The target is the hypervirulence associated protein TUDOR domain-containing protein from Hymenoscyphus.

Target sequence: MTRDEHQRKVEENEEERGGTVKKGEPSRFKPGATVYFDPGGNSALEGPYLISTVPSAKNYVLCDPTDHSVIKNGEVIRESKLVKG

Starting minibinder sequence: QKLKDLGFTIDIKETEDEYGPMIEFKLNSKEGITIAIYYYINLKTLYYYGVYDKNGNPIYLDQSYLEKKYGLNLDKLSKMTADELKKYFKLQ

The two are predicted to dock like this:
């Protein structure tokens, strides 16, 4: 086993054991996933919402889970503001 | 059922972002609906980015609807290689 092959295996195992989202993946959520919005500042999480679109890596547009209408006037929401539902 | 027979035009574009080189498959219907699918070449992973209506507004269409209405089986597409995806959409 080469040094590079060993290091790659170690990194893969850590990613698989470390969480639900792989390190370095373009986007954690896809359309239809349920999320909550974290406004920060000790405010309560808002939601649940669905991912409507993913206009660029780690950026999302959210919609209402019942009627699928876009929420927040289509504001693009960064992944760091979202919690898995 | 072929996407062109349903009135789609299919644009295939190679590009890149901070996660590496990727292929964009943009499917544009006669009604003005756009379906965007991305394949990250180095990750060998297909990402379905979503649907936009005729006014450019994002809408959510689930996988069952896409399969029934347009013959798009995202699960099957996600198992294809880049060359298979290009051939599949080029022949539509």
């Amino acid at each position: 086993m080469t040094r590079d092959e060993h290091q790659r295996k170690v990194e893969e195992n850590e990613e698989e054991r470390g969480g639900t989202v792989k390190k370095g993946e373009p986007s954690r959520f896809k359309p239809g996933a349920t999320v909550y919005f974290d406004p920060g500042g000790n405010s309560a999480l808002e939601g649940p919402y669905l991912i409507s679109t993913v206009p660029s890596a780690k950026n999302y547009v959210l919609c209402d889970p019942t009627d699928h209408s876009v929420i927040k006037n289509g504001e693009v929401i960064r992944e760091s503001k979202l919690v898995k539902g | 059922q072929k996407l062109k027979d349903l009135g789609f035009t299919i644009d295939i574009k190679e590009t890149e972002d901070e996660y590496g080189p990727m292929i964009e498959f943009k499917l544009n219907s006669k009604e003005g609906i756009t379906i965007a699918i991305y394949y990250y070449i180095n990750l060998k992973t297909l990402y379905y980015y979503g649907v936009y209506d005729k006014n450019g507004n994002p809408i959510y269409l689930d996988q069952s609807y896409l399969e029934k209405k347009y013959g798009l089986n995202l699960d099957k597409l996600s198992k294809m290689t880049a060359d298979e995806l290009k051939k599949y959409f080029k022949l539509q």

All structures and outcomes described here come from computational prediction, and none has been measured.

## Round 1: positions 18, 43 and 58

Against the starting design, a binder with leucine in place of Glu18, arginine in place of Leu43 and alanine in place of Pro58 is predicted to be far poorer. All three positions lie in loops. Originally, Leu43 rests on the target's Pro26 and Pro58 on its Thr53 and Val61, while Glu18 has no consistent partner. The variant cannot be placed reliably on the target. Charging one nonpolar contact and shrinking another could both be costly, but their effects cannot be separated.

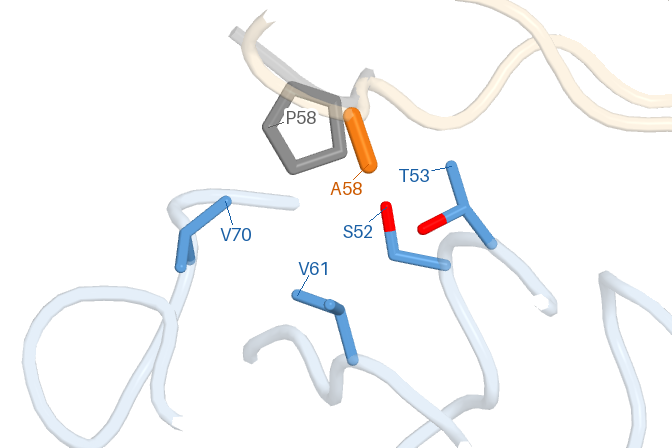
Alanine in place of Pro58, overlaid on the earlier pose near target Thr53 and Val61, with the old side chain gray, the new one orange and target residues blue. In every panel, a dashed line is a polar contact in that particular model; the text counts only contacts that most of the models share.

## Round 2: position 44

Once the binder acquires glutamate in place of Lys44, the complex is expected to be more stable. Neither side chain at this fourth-strand position touches the target consistently, so the contacts do not explain the gain. The charge reversal may act at a distance, since the target's nearby loop carries Lys22 and Lys23. This variant becomes the template, the best design so far, on which further mutations are made.

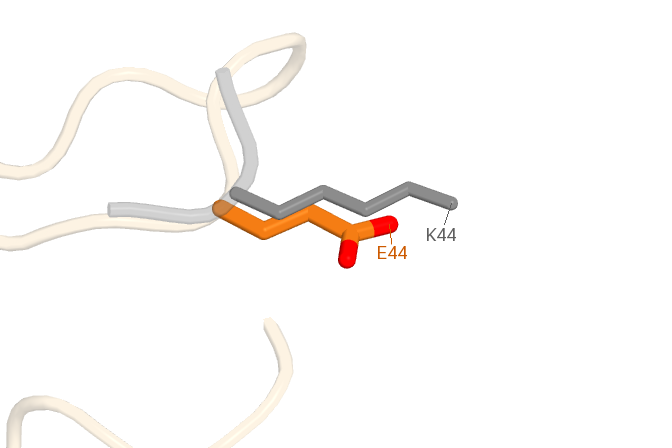
Glutamate in place of Lys44, with no target residue close enough to be drawn.

## Round 3: positions 19, 48 and 59

With alanine in place of Tyr19, tryptophan in place of Tyr48 and threonine in place of Ile59, the binder is predicted to end up much weaker than the template. The loop residue Tyr19 lies against target Glu25, Pro26, Ala57 and Lys58. Tyr48, on the fourth strand, has no lasting contact, and Ile59, in a loop, only grazes target Ser52 and Thr53. No dependable complex emerges for the variant, leaving the responsible mutation unidentified.

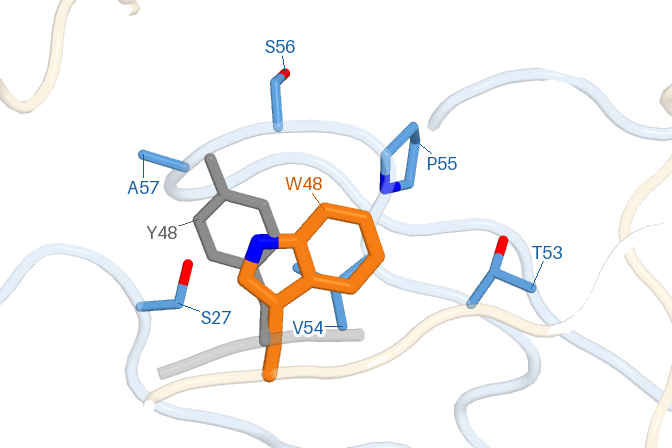
Tryptophan in place of Tyr48, overlaid on the earlier pose near target Ser27, Val54 and Pro55.

## Round 4: positions 49 and 60

Predicted affinity with alanine in place of Tyr49 and phenylalanine in place of Tyr60 turns out far lower. In the template, the backbone of Tyr49, on the fourth strand, hydrogen-bonds to that of target Val54, and the loop residue Tyr60 covers target Pro31, Gly32, Ser52 and His68. Alanine can make the same backbone bond and phenylalanine keeps the ring, so these contacts offer no clear reason why the variant lacks a well-defined binding mode.

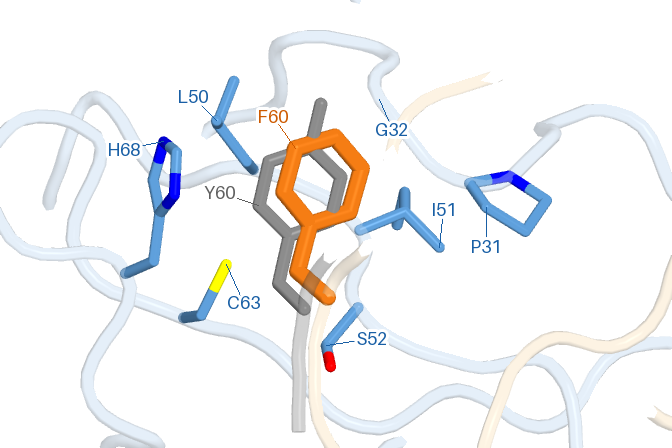
Phenylalanine in place of Tyr60, beside target Pro31, Gly32, Ser52 and His68.

## Round 5: positions 48 and 49

Given phenylalanine in place of Tyr48 and alanine in place of Tyr49, the binder's modelled hold on the target loosens sharply. Its placement is again uncertain. Of these neighbors on the fourth strand, only Tyr49 engages the target steadily, through its backbone bond to Val54. Rounds 4 and 5 share Ala49, which suggests that losing this ring is costly in the present template, although neither round tests it alone.

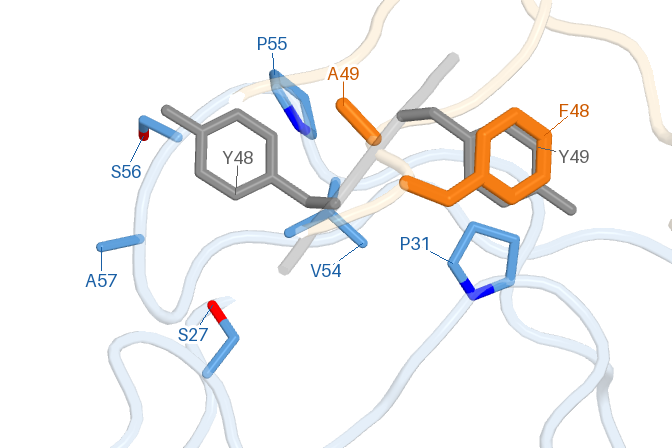
Phenylalanine in place of Tyr48 and alanine in place of Tyr49, near target Pro31, Val54 and Pro55.

## Round 6: positions 19, 43 and 49

Against the template, alanine in place of Tyr19, tyrosine in place of Leu43 and alanine in place of Tyr49 are predicted to make a better binder. Whereas Leu43 reaches only target Pro26, Tyr43 spreads across Lys22, Gly24, Glu25 and Pro26, a loop surface that plausibly suits a broad, flat ring. Ala19 retains only Pro26 of the old tyrosine's partners, but the binder's Asp17 now meets target Ser56 and Ala57 and hydrogen-bonds to the Ala57 backbone, perhaps using the vacated space.

Ala49 preserves the backbone bond to target Val54. Both alanines have appeared in poorer variants, so their effects seem to depend on the accompanying mutations. No single change can take the credit, and all three enter the template.

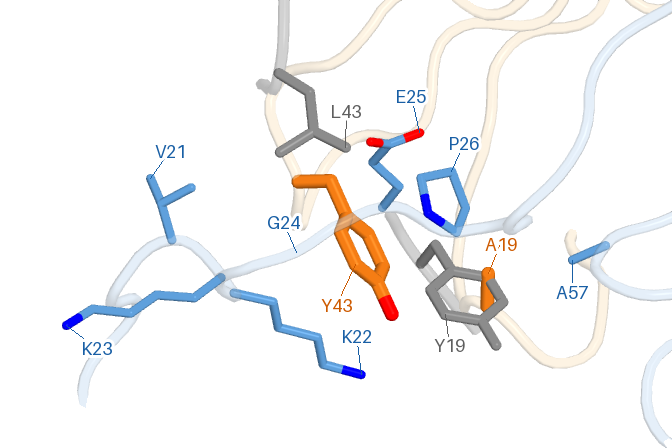
Alanine in place of Tyr19 and tyrosine in place of Leu43, near target Lys22, Gly24, Glu25, Pro26 and Ala57.

## Round 7: positions 18 and 59

If the binder takes lysine in place of Glu18 and phenylalanine in place of Ile59, the computed complex is much less stable. In the new template, Glu18 lies against target Lys58 and forms a salt bridge with Arg78. Lys18 keeps neither contact, and the binder shifts on the target. Phe59, like isoleucine, merely brushes target Ser52 and Thr53. A positive charge facing two basic residues is the likelier cause, though the larger ring may contribute.

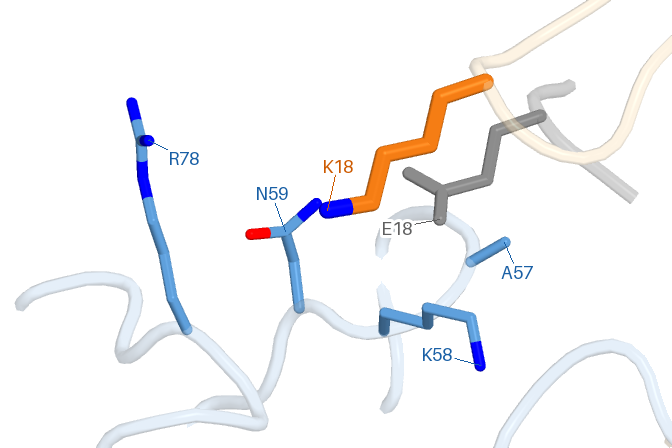
Lysine in place of Glu18, near target Lys58 and Arg78.

## Round 8: positions 44, 51 and 52

With alanine in place of Glu44, isoleucine in place of Val51 and aspartate in place of Tyr52, the binder is expected to end up far weaker, and no credible docked arrangement is found. All three lie on the fourth strand. Glu44 by now touches target Val21, Tyr52 leans on target Thr53, and Val51 only just reaches that threonine. Exchanging an aromatic ring for a short, charged group may be damaging, but the variant also gives up the glutamate gained in round 2.

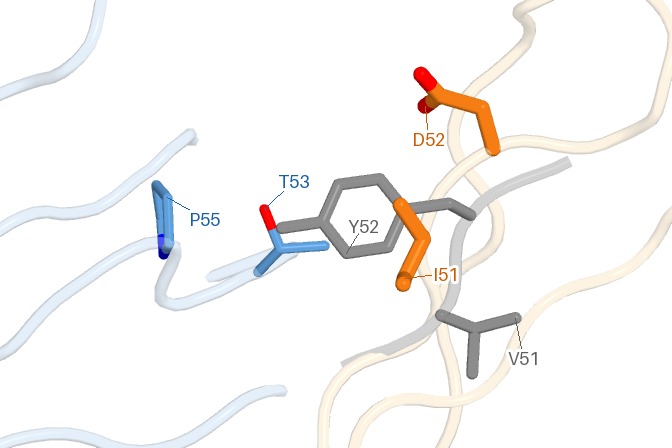
Isoleucine in place of Val51 and aspartate in place of Tyr52, overlaid on the earlier pose near target Thr53 and Pro55.

## Round 9: position 60

Predicted affinity with tryptophan in place of Tyr60 turns out essentially unchanged. The larger ring keeps target Gly32 and His68 while trading Pro31 and Ser52 for Leu50 and Cys63. This partly nonpolar patch apparently accommodates either aromatic residue and does not require the tyrosine hydroxyl. The template keeps Tyr60.

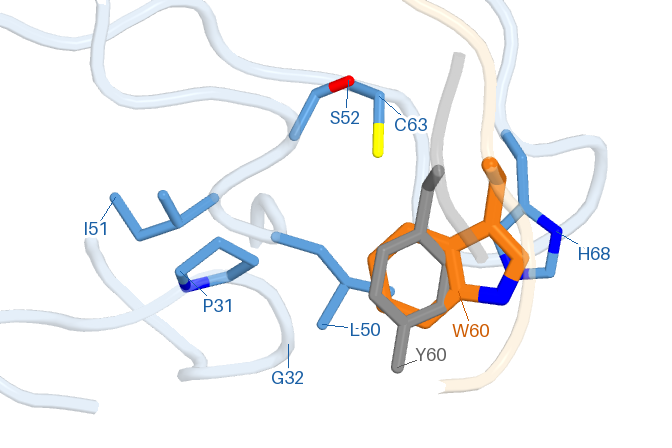
Tryptophan in place of Tyr60, beside target Gly32, Leu50, Cys63 and His68.

## Round 10: positions 40, 42 and 51

Given lysine in place of Tyr40, glutamate in place of Asn42 and alanine in place of Val51, the binder's predicted grip loosens greatly. On the third strand, Tyr40 spans target Pro26 and Ala57, whereas lysine reaches only Pro26. The loop residue Asn42 sits against target Lys22, with a hydrogen bond between their backbones; glutamate loses both interactions and only skims Lys23. Ala51 remains marginal at target Thr53, and the binder's Glu18 parts from target Lys58. The loss probably reflects several weakened contacts.

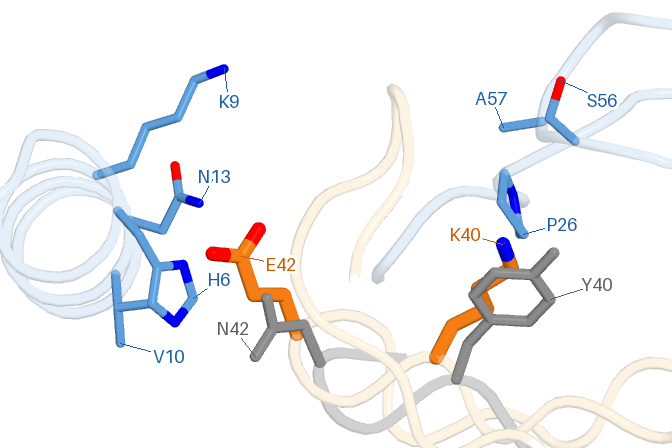
Lysine in place of Tyr40 and glutamate in place of Asn42, with target residues including Lys9, Asn13, Pro26 and Ala57.

## Round 11: position 63

Against the template, glutamate in place of Gln63 is predicted to leave binding about the same. Glutamine, on the binder's first helix, has no regular partner, while glutamate forms a salt bridge with target Lys30. The pairing may gain little because both charges must give up favorable interactions with water. The mutation is not retained.

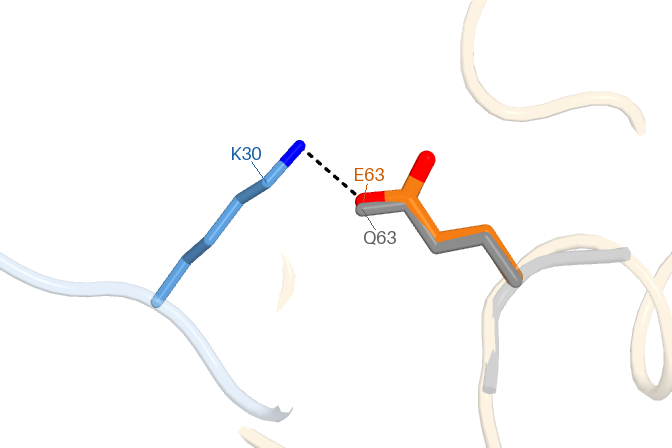
Glutamate in place of Gln63, beside target Lys30.

## Round 12: positions 48 and 60

Should the binder acquire histidine in place of Tyr48 and arginine in place of Tyr60, the complex is expected to be far less stable. In this template both tyrosines touch target Pro31, with Tyr60 also covering Gly32, Ser52 and His68. The variant has no reliable bound structure. More polar side chains may be poor partners for the nonpolar proline ring, though either mutation could dominate.

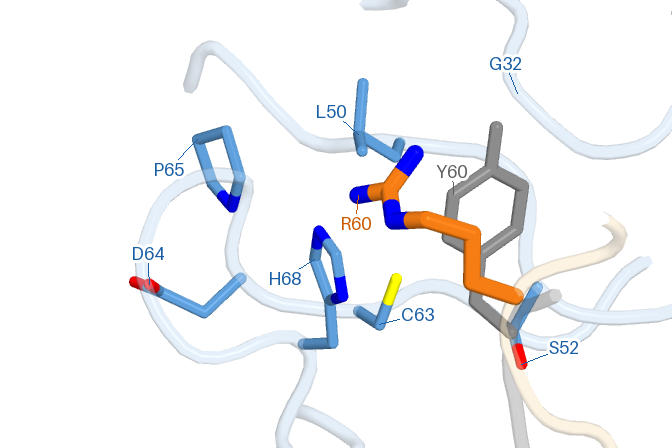
Arginine in place of Tyr60, overlaid on the earlier pose near target Gly32, Leu50, Ser52 and His68.

## Round 13: positions 43, 44 and 47

With phenylalanine in place of Tyr43, valine in place of Glu44 and isoleucine in place of Tyr47, the modelled binder ends up much weaker, and its position on the target is unresolved. Tyr47, on the fourth strand, normally contacts target Ser27, Lys30 and Val54 and hydrogen-bonds to the Phe29 backbone. Isoleucine has neither its reach nor its hydroxyl. That is one plausible cause, alongside the changes to Tyr43 on the target's Lys22–Pro26 loop and to Glu44 beside target Val21.

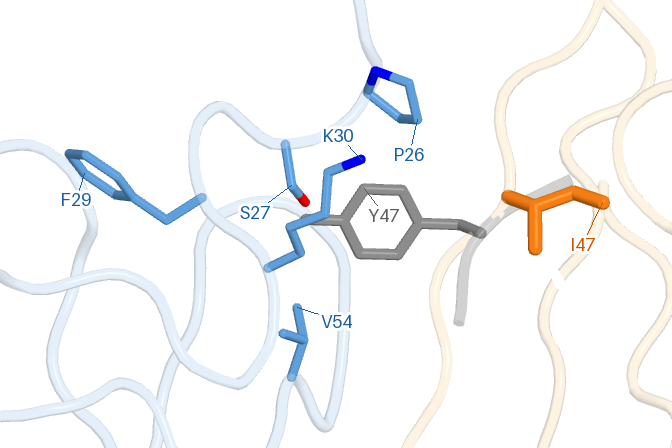
Isoleucine in place of Tyr47, overlaid on the earlier pose near target Ser27, Phe29, Lys30 and Val54.

## Round 14: positions 17, 18 and 60

Computed affinity with histidine in place of Asp17, aspartate in place of Glu18 and methionine in place of Tyr60 turns out far lower, with no trustworthy placement of the binder. Histidine may disturb the hydrogen bond from Asp17 to the target's Ala57 backbone, and the shorter Asp18 may not reach target Arg78. Methionine keeps position 60 hydrophobic beside target Pro31 and His68, but its own effect cannot be isolated.

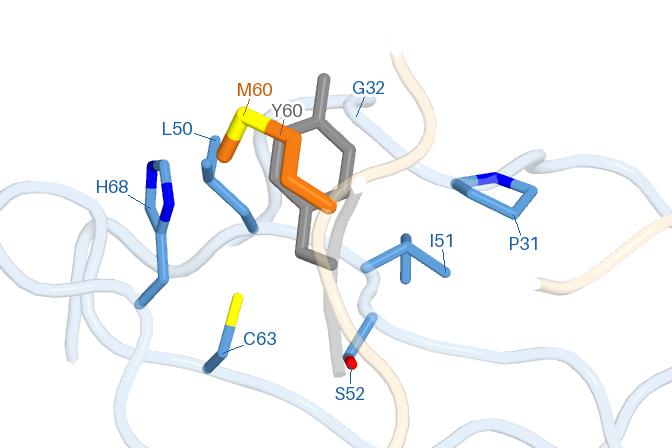
Methionine in place of Tyr60, overlaid on the earlier pose near target Pro31, Gly32, Ser52 and His68.

## Round 15: position 40

Given methionine in place of Tyr40, the binder's hold is predicted to slacken severely. This mutation alone leaves the binding mode undefined. Hydrophobicity therefore seems insufficient between target Pro26 and Ala57, where a flexible chain may be unable to reproduce the flat, rigid surface of tyrosine.

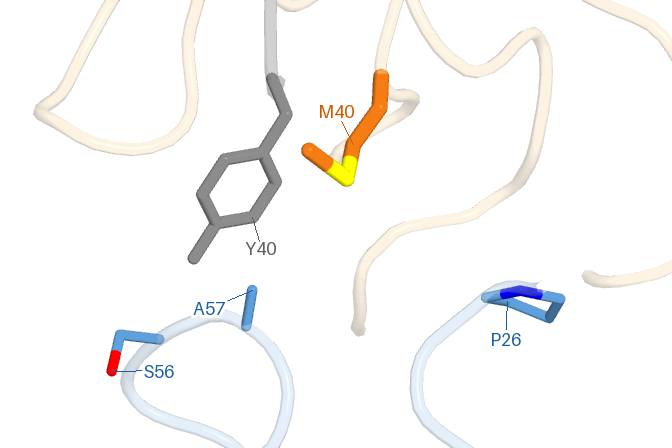
Methionine in place of Tyr40, near target Pro26, Ser56 and Ala57.

## Round 16: position 40

Against the template, tryptophan in place of Tyr40 is predicted to make a far poorer binder. Tryptophan still touches target Pro26 and Ala57, and the binder's Thr45 gains a contact with Pro26. However, the binder's Asp17, Glu18 and Ala19 lose their packing against target Ala57, Lys58 and Pro26, respectively. The larger ring may displace this neighboring loop. Together with the lysine and methionine variants, this suggests that the site is closely fitted to tyrosine.

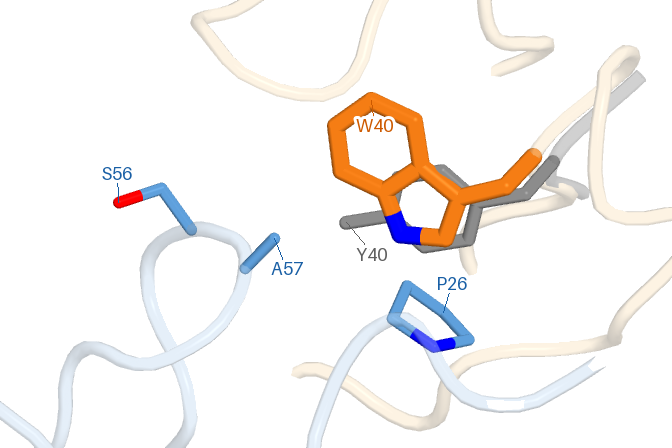
Tryptophan in place of Tyr40, near target Pro26, Ser56 and Ala57.

## Round 17: positions 24 and 60

When the binder acquires aspartate in place of Glu24 and leucine in place of Tyr60, the predicted complex is more stable. Position 24, on the second strand, has no steady target contact in either form. Leu60 keeps target Pro31, Gly32 and His68 and exchanges polar Ser52 for nonpolar Leu50. The binder's Ala49 also gains packing against target Val54, and its Pro58 reaches target Val70. A compact, branched side chain may let these surfaces settle closer, although Asp24 could contribute indirectly. Both mutations join the template.

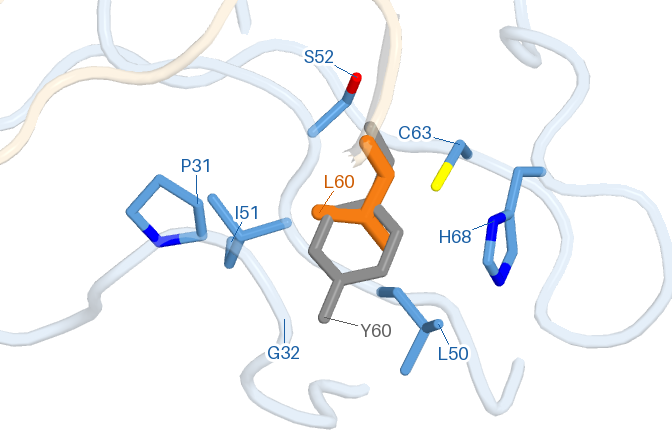
Leucine in place of Tyr60, beside target Pro31, Gly32, Leu50 and His68.

## Round 18: position 60

With serine in place of Leu60, the binder is expected to end up far weaker, and it cannot be docked with any certainty. Small, polar serine presumably leaves bare the patch that leucine covers at target Pro31, Gly32, Leu50 and His68. As the only mutation, it points to a need for nonpolar bulk here. The template keeps Leu60.

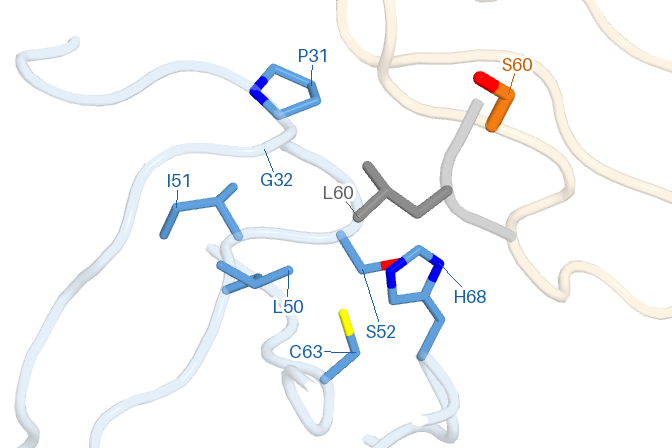
Serine in place of Leu60, overlaid on the earlier pose near target Pro31, Gly32, Leu50 and His68.

## What the target asks of a binder

The best design comes from round 17 and carries Ala19, Asp24, Tyr43, Glu44, Ala49 and Leu60. It is predicted to bind far better than the starting design, through a confidently modelled interface.

Final sequence: QKLKDLGFTIDIKETEDEAGPMIDFKLNSKEGITIAIYYYINYETLYYAGVYDKNGNPILLDQSYLEKKYGLNLDKLSKMTADELKKYFKLQ

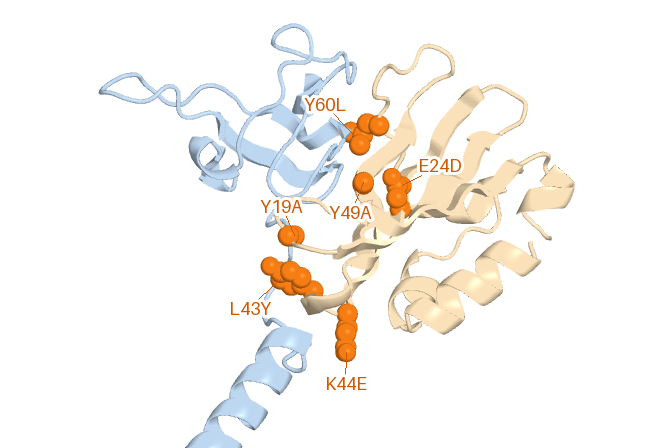
The final complex, with the target pale blue, the binder pale orange and side chains that differ from the start as orange spheres.

The predictions favor tyrosines around the target's Pro26: binder Tyr40 between Pro26 and Ala57, Tyr43 along Lys22 to Pro26, and Tyr47 beside Ser27 and Lys30, hydrogen-bonded to the Phe29 backbone. At binder position 60 they favor a substantial hydrophobic residue, with leucine in the best design and tyrosine and tryptophan about equal to each other. Binder Tyr48, Tyr52 and Pro58 add nonpolar contact with the target's Pro31, Thr53, Val61 and Val70.

The favored polar arrangement has binder Asp17 at the target's Ala57 backbone, Glu18 opposite target Arg78, and glutamate at position 44. Binder Asn42 and Ala49 pair backbone to backbone with target Lys22 and Val54, and Tyr38, never varied, hydrogen-bonds to the target's Pro55 backbone. Alanines at positions 19 and 49 succeed only when combined with each other and Tyr43.

The predictions argue most directly against methionine or tryptophan at binder position 40 and serine at position 60. Combined mutations also caution against a positive charge at positions 18, 40 or 60, and against removing the rings of Tyr47 and Tyr52. An added salt bridge to target Lys30 brings no evident benefit, so the models favor preserving the fit of these central side chains over simply adding contacts.